# Fitting an antibody to an acidic patch on a peptide ABC transporter

How do you grip a surface where carboxylates sit beside leucines? Aspartates give up their water reluctantly and need polar partners in return, while leucines prefer nonpolar cover. That is the problem posed by this site on a Corynebacterium peptide ABC transporter.

Here is the target, possibly a single domain of the protein: MALERLTVKLHDGAVFYFNAGAALGDPSSRLDLLRDAVDTDSLFRSPDINGNMRQFLGSEVSNYHLD

And here is our starting antibody Fv: VH: QVQLQQSGPRLVRPSQTLSLTCAISGDSISKKGIAWSWIRQSPSRGLEWLGRTLLGKRRRDDYAVSVKSRITVNPDTSRNQFTLQLNSVTPEDTALYYCARSDAKTPPFGGLFEYWGQGTLVTVSS VL: QSALTQPASVSGSPGQSITISCTGTSSDVGRYFYVSWYQQHPDKAPKVLLYEGKPVSSGVSSRFSGSKSGNTASLTISGLQAEDQADYHCSSDAYSRTVVFGGGTKLTVL

Predicted starting complex, target first:
């Protein structure tokens, strides 16, 4: 059994890791929320895999993937 | 500058669809990072956010759990407006309905409503 | 219900300070959610006053201020004036994609 991890790279070189599953109190997964933020150039906000709150605009994302 | 002008019927029969329109001036519905919402207000429930739409590479819609099975918020880019469709209304849907615009690039995501329409009182009765 | 809880009414005399509370679930207001406050005069649409404790524009009097502690956000109005008599609503993004409002507070200036 593998835990799915969402890896997000920003244009400035920063890299963040999130649990890919459902966001707190939201039926949508963090992957879905990130994709929506990128597609609409809106805010993505989530605790990272270590529990630290991260936020950035969809336009700041260079690429993202699972694993 | 940004102005939201509402229109639509004020009386709707139970089981029918409530449809309201919000026309936008001073801004574009196609602008990325902007959320277009409907909010209603009644004496018993106060303000109640119903849902929103955002446009971009894909359309993103978010709806309140209480209405998500009955609601659609539709953008109309050719007319620079957006609509509320609320199906199967009951007298409990009687309320003052507002459209609103918010910035989805800052927290709270699409939840800071700086621009409001004038409000439309909709009565649902037989 | 996951709605934000506000007192139904508060009152004060001109020149006094009053505080209106907005309470969510144990972790919602203080951890992941951003709080805004709206003023609504009779027969008018709500007008946003504060975002995260600060006026949204220079058109909002510095008499309005806000704070958060734990799961409670507070709106404080100092130097109370007659025109402050209105309904006050808090809101937050209780979930990452949804918006909730408090039940509203009627402020009476006596």
């Amino acid at each position: 059994m593998a835990l799915e991890r969402l890896t997000v790279k920003l244009h400035d070189g920063a890299v963040f890791y999130f649990n890919a599953g459902a966001a707190l109190g939201d039926p949508s997964s963090r992957l879905d929320l990130l994709r929506d933020a990128v597609d609409t150039d809106s805010l993505f906000r989530s605790p990272d895999i270590n529990g630290n709150m991260r936020q950035f605009l969809g336009s700041e994302v260079s690429n993202y993937h699972l694993d | 500058q940004v102005q939201l002008q509402q229109s639509g019927p004020r009386l709707v029969r139970p089981s029918q669809t409530l449809s309201l329109t919000c026309a936008i001036s001073g801004d574009s519905i196609s602008k990325k990072g902007i959320a277009w919402s409907w909010i209603r207000q009644s004496p018993s429930r106060g303000l109640e956010w119903l849902g929103r739409t955002l446009l971009g590479k894909r359309r993103r819609d978010d709806y309140a759990v209480s209405v998500k099975s009955r609601i659609t918020v539709n953008p109309d880019t050719s007319r620079n407006q957006f609509t509320l469709q609320l199906n199967s209304v009951t007298p409990e849907d009687t309320a003052l309905y507002y459209c609103a615009r918010s910035d989805a690039k800052t927290p709270p995501f699409g939840g800071l409503f700086e621009y409001w329409g004038q409000g439309t009182l909709v009565t649902v009765s037989s | 219900q996951s709605a934000l809880t506000q007192p139904a009414s508060v009152s004060g005399s001109p020149g006094q300070s009053i505080t209106i509370s907005c309470t969510g679930t144990s972790s919602d207001v203080g951890r992941y959610f951003y709080v805004s406050w709206y003023q609504q005069h009779p027969d008018k649409a709500p007008k946003v006053l504060l975002y995260e404790g600060k006026p949204v524009s220079s058109g909002v009097s510095s008499r309005f201020s806000g704070s958060k502690s734990g799961n409670t956000a507070s709106l404080t109005i100092s130097g109370l004036q007659a025109e402050d008599q209105a309904d006050y609503h808090c809101s937050s993004d209780a979930y990452s994609r949804t918006v909730v409002f408090g039940g509203g507070t009627k402020l009476t200036v006596l």

Every structure and every effect on binding that follows comes from a calculation, with no experiment behind it. Antibody residues carry HC or LC, for heavy or light chain, and unlabelled residues belong to the target. Numbering is sequential along each chain.

In the starting model, the HC loops meet the helical Asp36, Asp39 and Thr40, then Asp41 in a loop and Leu43 on a strand. The LC loops reach Asp26, Ser28, Leu33, Asp36 and the region around Arg45. We compare each design with the baseline, the best one so far.

## LC p.Tyr32Arg and LC p.Tyr95Lys

We begin by exchanging two aromatic rings for positive charges. LC Tyr32, in CDR-L1, rests against Pro47 and Met53, while LC Tyr95, in CDR-L3, grazes Leu24 and Gly25. The pair is predicted to destabilize the complex, so we keep the baseline. No reliable pose emerges, and we cannot say which substitution is responsible.

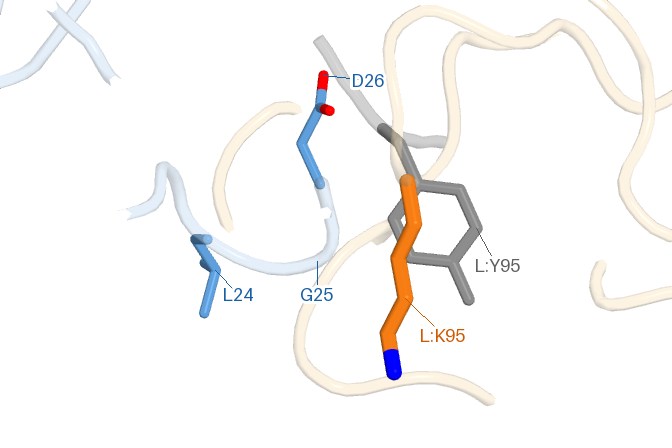
LC p.Tyr95Lys is overlaid on the earlier pose, with the old side chain gray, the new one orange, and target Leu24, Gly25 and Asp26 blue. Here and below, any dashes link polar atoms that lie close in one sampled model; the discussion ignores those that don't recur across predictions.

## LC p.Arg31Ser

LC Arg31, in CDR-L1, only brushes Met53. Shortening it to serine is predicted to be helpful, and this design becomes the baseline. The serine makes no persistent contact with the target, so the contacts leave the gain unexplained.

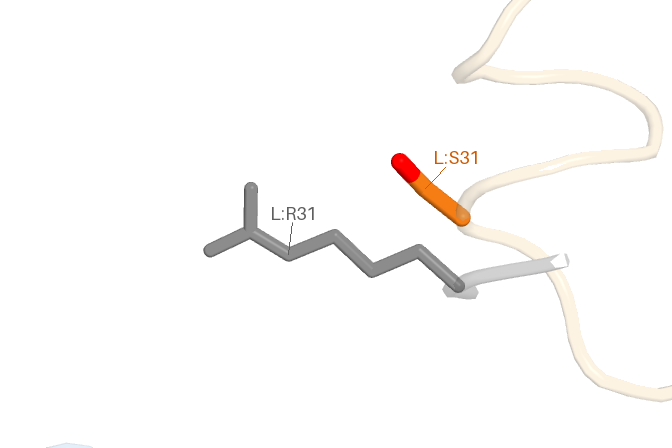
LC p.Arg31Ser is shown with the old binder overlaid on the new pose and no target residue near enough to draw.

## LC p.Arg97Asn

Now consider LC Arg97, in CDR-L3, which hydrogen-bonds to Ser28, lies against Leu33 and forms a salt bridge with Asp36. Asparagine here is expected to reduce affinity sharply, and the arginine stays. The variant cannot be placed with confidence, but a short, neutral amide probably cannot span those partners or replace the charge.

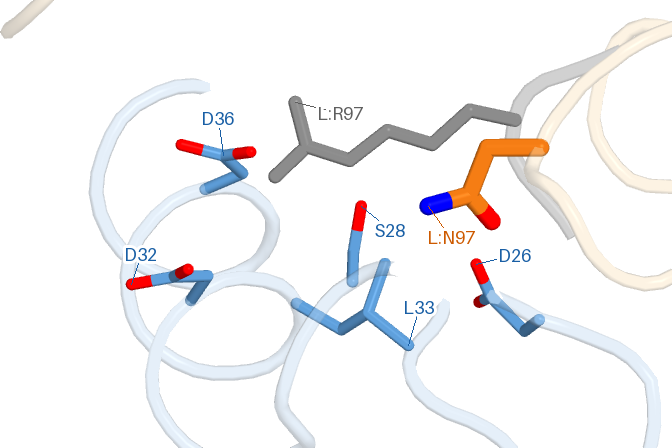
LC p.Arg97Asn is overlaid on the earlier pose near target Ser28, Leu33 and Asp36.

## LC p.Ser96Lys and LC p.Arg97His

What if the positive charge moves one position along? LC Ser96, which touches Asp26, becomes lysine, while LC Arg97, the partner of Ser28, Leu33 and Asp36, becomes histidine. This design is disfavored by the calculation and set aside. With no dependable pose, we can only suspect that a neighboring lysine does not make up for the arginine.

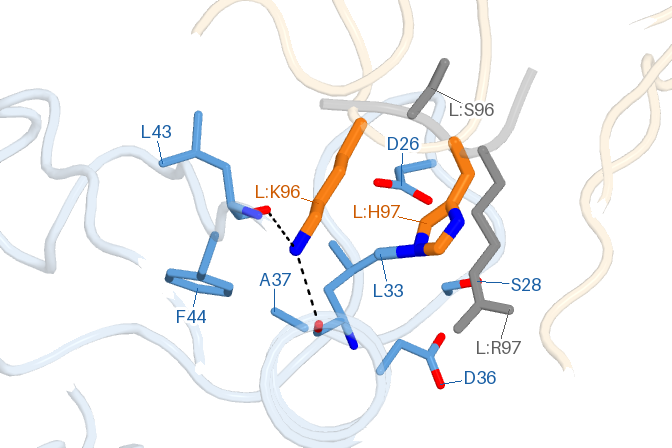
LC p.Ser96Lys and LC p.Arg97His appear with target Asp26, Ser28, Leu33 and Asp36.

## HC p.Arg60His

Over in CDR-H2, HC Arg60 makes a salt bridge with Asp36. Histidine in its place is predicted to stabilize the complex greatly, giving us a new baseline.

The ring hydrogen-bonds to both Asp36 and Asp39 and nestles against Thr40. Nearby, HC Lys32 gains a bond to the Asp39 backbone, and HC Arg58 loses its salt bridge with Asp39 but also its closeness to the like-charged Arg35. A compact polar ring seems to fit this helix better than a long cation.

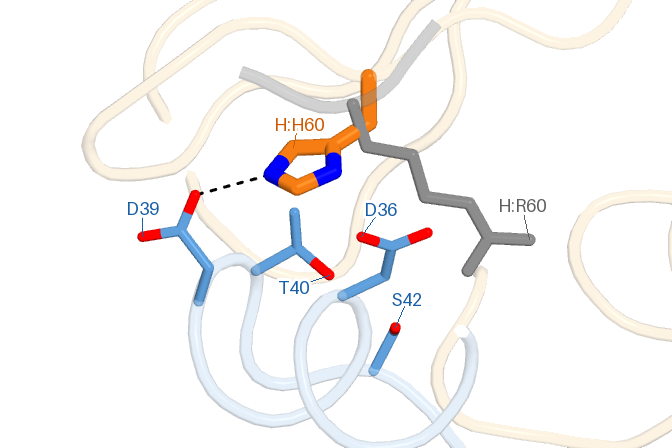
HC p.Arg60His is shown with target Asp36, Asp39, Thr40 and Ser42.

## HC p.Lys32Ser and LC p.Tyr32Asn

Here we shrink two side chains. HC Lys32, in CDR-H1, bonds to the Asp39 backbone and lies along Thr40 and Asp41, and LC Tyr32 covers Pro47 and Met53. The combination is predicted to be very harmful, and we keep neither substitution. The serine hardly reaches Thr40 and Asp41, and the asparagine retains only Met53. Lost packing on either chain could be the cause.

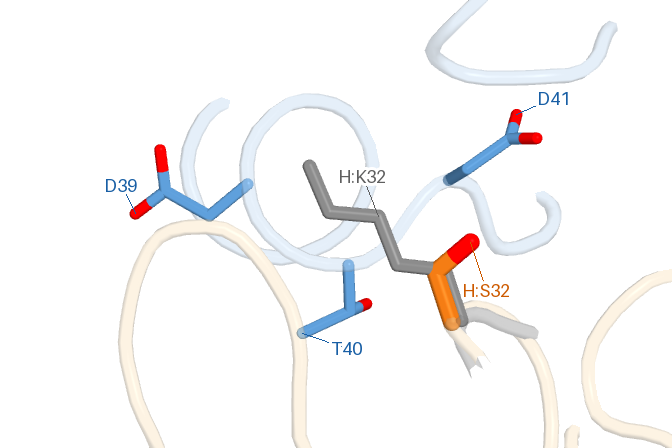
HC p.Lys32Ser appears beside target Asp39, Thr40 and Asp41.

## HC p.Lys32Leu and HC p.His60Lys

HC Lys32, touching Asp39, Thr40 and Asp41, now becomes leucine, and HC His60, bonded to Asp36 and Asp39, becomes lysine. Together they are expected to reduce affinity, so the baseline holds. The leucine contacts Asp41, while the new lysine pairs with Asp36 but misses Asp39 and Thr40. That resembles the earlier arginine, suggesting that charge alone cannot replace the ring's fit.

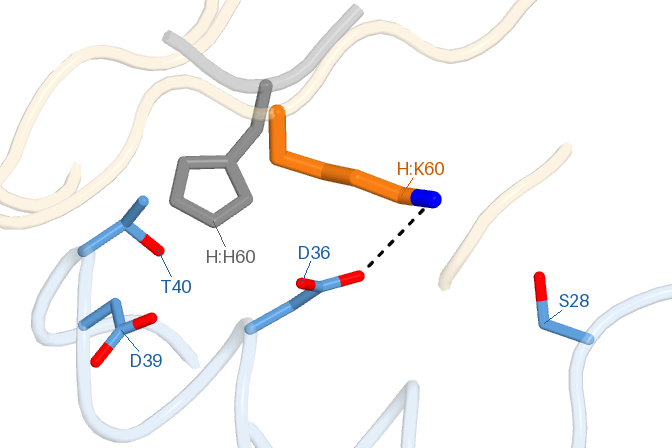
HC p.His60Lys is shown with target Ser28, Asp36, Asp39 and Thr40.

## HC p.Lys32Leu and HC p.Thr106Ile

Take the same substitution of HC Lys32, beside Thr40 and Asp41, and pair it with isoleucine at HC Thr106, a CDR-H3 residue that skims Leu43. This design is favored by the calculation, and both substitutions enter the baseline.

The leucine lies against Thr40 and Asp41, the isoleucine still only skims Leu43, and LC Tyr32 gains contact with Arg45. We cannot divide the credit, but HC Lys60 now looks the likelier liability in the previous design.

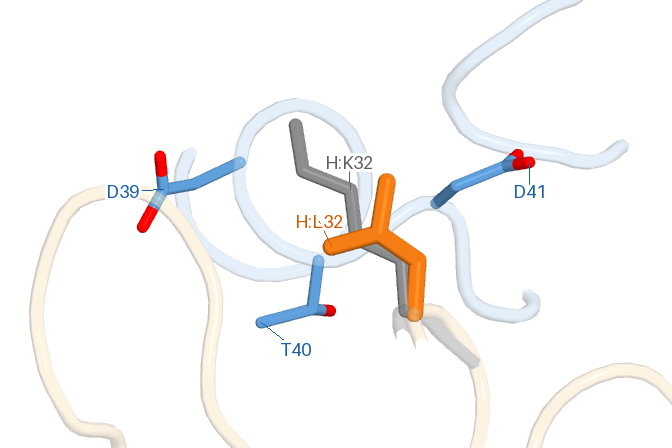
HC p.Lys32Leu appears beside target Asp39, Thr40 and Asp41.

## HC p.Gly33Thr and HC p.Ala104Leu

These two small residues hydrogen-bond to the target backbone through their own: HC Gly33 in CDR-H1 to Thr40, and HC Ala104 in CDR-H3 to Leu43. Enlarging both is predicted to destabilize the complex severely, and the baseline stands. There is no trustworthy pose, though added bulk at either position could plausibly hold the backbones apart.

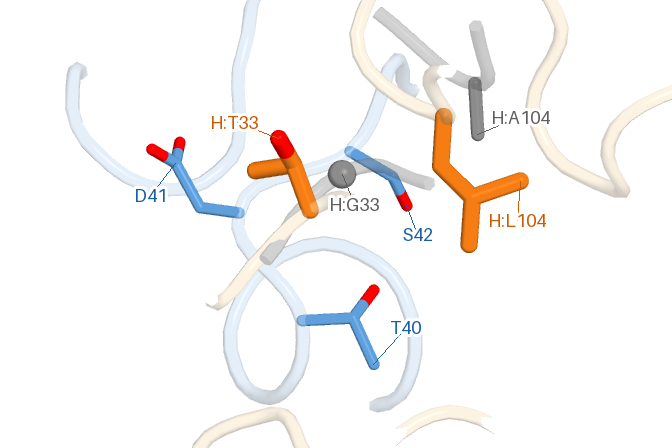
HC p.Gly33Thr and HC p.Ala104Leu are shown with target Thr40, Asp41 and Ser42.

## HC p.Leu55Tyr and HC p.His60Asn

Back in CDR-H2, HC Leu55 lightly touches Thr40, while HC His60 engages Asp36, Asp39 and Thr40. Tyrosine and asparagine at these positions are predicted to be harmful, and we drop them. The tyrosine remains peripheral. The asparagine keeps Asp36 and Thr40 but loses Asp39, and HC Arg58 leaves its salt bridge with Asp36 and approaches Arg35. Poorer engagement of the helix may explain the loss.

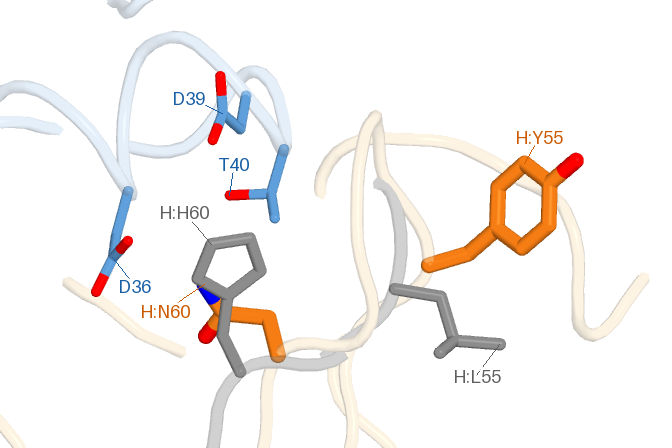
HC p.Leu55Tyr and HC p.His60Asn appear with target Asp36, Asp39 and Thr40.

## LC p.Ser96Met

In the current baseline, LC Ser96 sits against Pro27. Methionine is predicted to be harmless but to offer no advantage, so serine stays. The longer side chain makes only glancing contact with Asp26, Leu33 and Arg45, probably burying too little surface to matter.

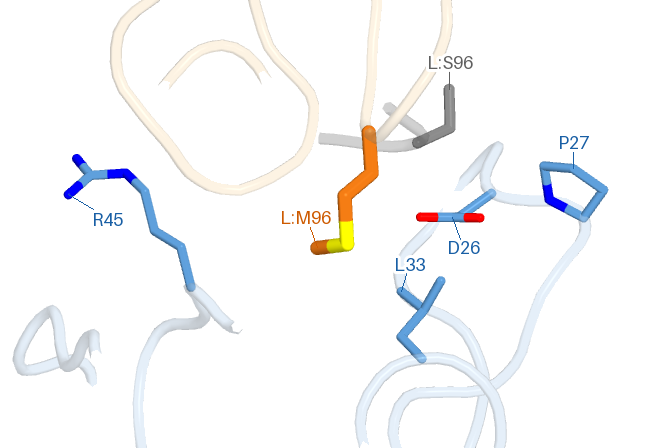
LC p.Ser96Met is shown among target Asp26, Pro27, Leu33 and Arg45.

## HC p.Leu32Met and LC p.Phe33Met

Methionine now replaces both HC Leu32, which contacts Thr40 and Asp41, and LC Phe33, a CDR-L1 residue with no lasting target contact. The design is strongly disfavored by the calculation, and we leave it behind.

HC Met32 keeps only Thr40, LC Met33 brushes Arg45, and HC His60 loses its bond to Asp39. Leucine's branched shape may matter, or the phenylalanine may support its own loop.

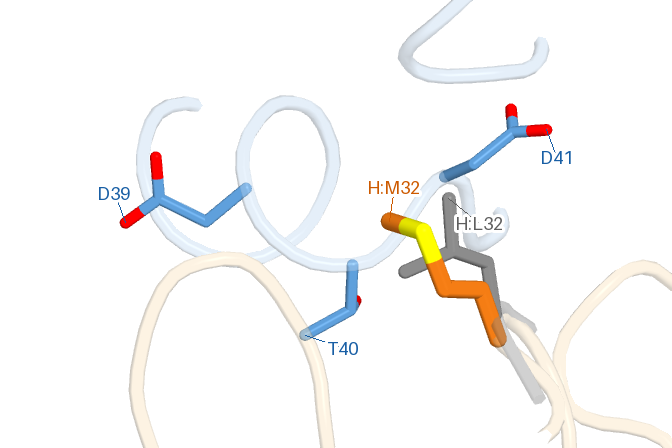
HC p.Leu32Met appears beside target Asp39, Thr40 and Asp41.

## LC p.Tyr32Arg and LC p.Tyr95Asn

We return to the tyrosines. LC Tyr32 now leans on Arg45, Pro47 and Met53, and LC Tyr95 just reaches Asp26. Replacing them with arginine and asparagine is expected to enhance affinity, and both join the baseline.

The arginine finds no stable partner on the target, but the asparagine settles against Pro27. LC Ser96 gains contact with Leu33, and LC Arg97 regains its bond to Ser28. A better-seated CDR-L3 is a plausible reason, although neither substitution is tested alone.

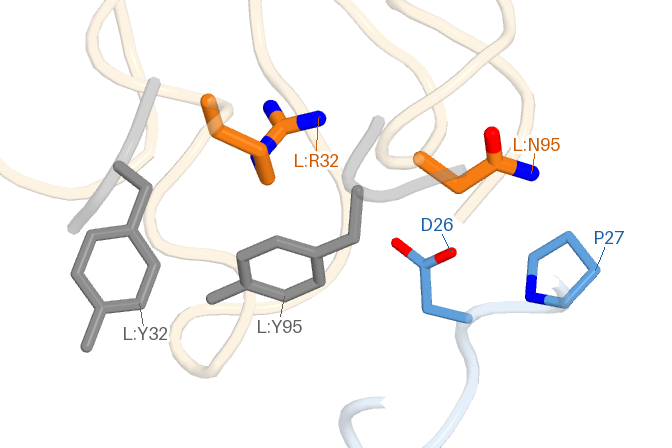
LC p.Tyr32Arg and LC p.Tyr95Asn are shown with target Asp26 and Pro27, the old binder overlaid on the new pose.

## HC p.Lys105Trp

HC Lys105, in CDR-H3, lies against Leu57 and forms a salt bridge with Asp41. Tryptophan is predicted to be very harmful here, so we retain lysine. The variant's pose is uncertain, but an indole cannot supply the charge and may be too broad for the space.

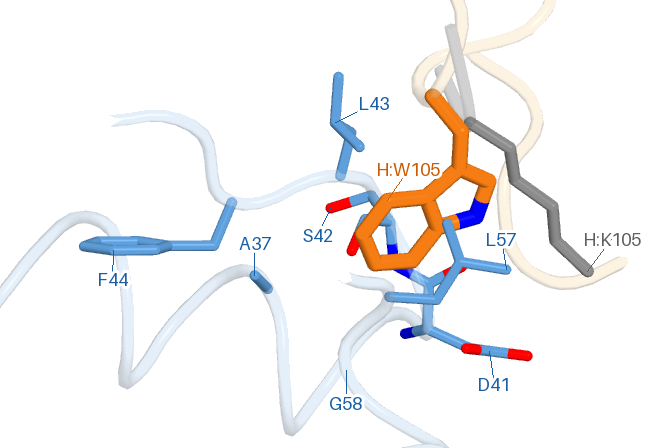
HC p.Lys105Trp is overlaid on the earlier pose near target Asp41, Leu43 and Leu57.

## HC p.Leu32Ile and HC p.Gly33Asp

In CDR-H1, HC Leu32 rests on Thr40 and Asp41, and HC Gly33 bonds to the Thr40 backbone. Isoleucine and aspartate here are expected to reduce affinity greatly, leaving the baseline unchanged. No convincing pose is available. A new carboxylate may repel the acidic patch, or either side chain may crowd the backbone contact.

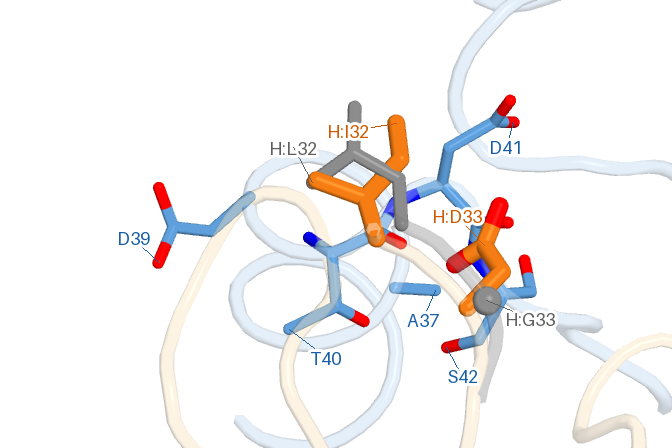
HC p.Leu32Ile and HC p.Gly33Asp are overlaid on the earlier pose near target Asp39, Thr40 and Asp41.

## The highest-ranked design

Our best design carries HC p.Lys32Leu, p.Arg60His and p.Thr106Ile, together with LC p.Arg31Ser, p.Tyr32Arg and p.Tyr95Asn. It is predicted to form a far more stable complex than the start, and its interface is modelled with confidence.

Here is its sequence: VH: QVQLQQSGPRLVRPSQTLSLTCAISGDSISKLGIAWSWIRQSPSRGLEWLGRTLLGKRRHDDYAVSVKSRITVNPDTSRNQFTLQLNSVTPEDTALYYCARSDAKIPPFGGLFEYWGQGTLVTVSS VL: QSALTQPASVSGSPGQSITISCTGTSSDVGSRFYVSWYQQHPDKAPKVLLYEGKPVSSGVSSRFSGSKSGNTASLTISGLQAEDQADYHCSSDANSRTVVFGGGTKLTVL

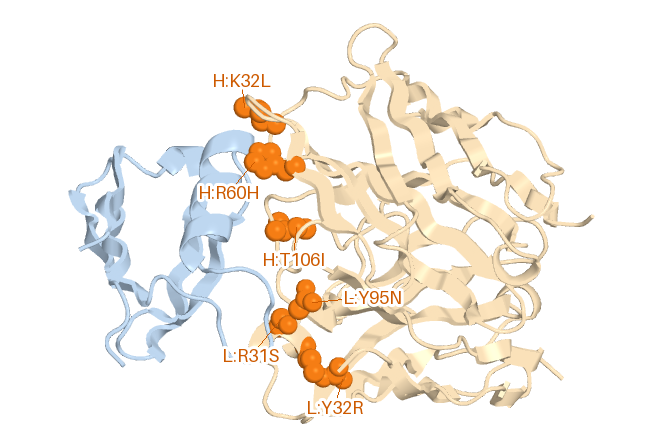
The whole complex is shown with the target pale blue, the binder pale orange and the side chains that differ from the start as orange spheres.

## What this target wants

So how do you grip this surface? The predictions favor long cations where they can reach both an aspartate and a leucine: HC Lys105 at Asp41 and Leu57, and LC Arg97 at Asp36 and Leu33. At HC position 60 they prefer histidine, which links Asp36 and Asp39 while touching Thr40.

More tentatively, since the evidence comes from paired substitutions, they favor leucine at HC 32, asparagine at LC 95 alongside arginine at LC 32, and small residues at HC 33 and HC 104, where the backbones meet. Serine suffices at LC 31 and LC 96.

The predictions argue against removing the two anchoring cations, adding bulk or negative charge at the backbone contacts, and assuming that every nearby aspartate calls for a lysine or arginine.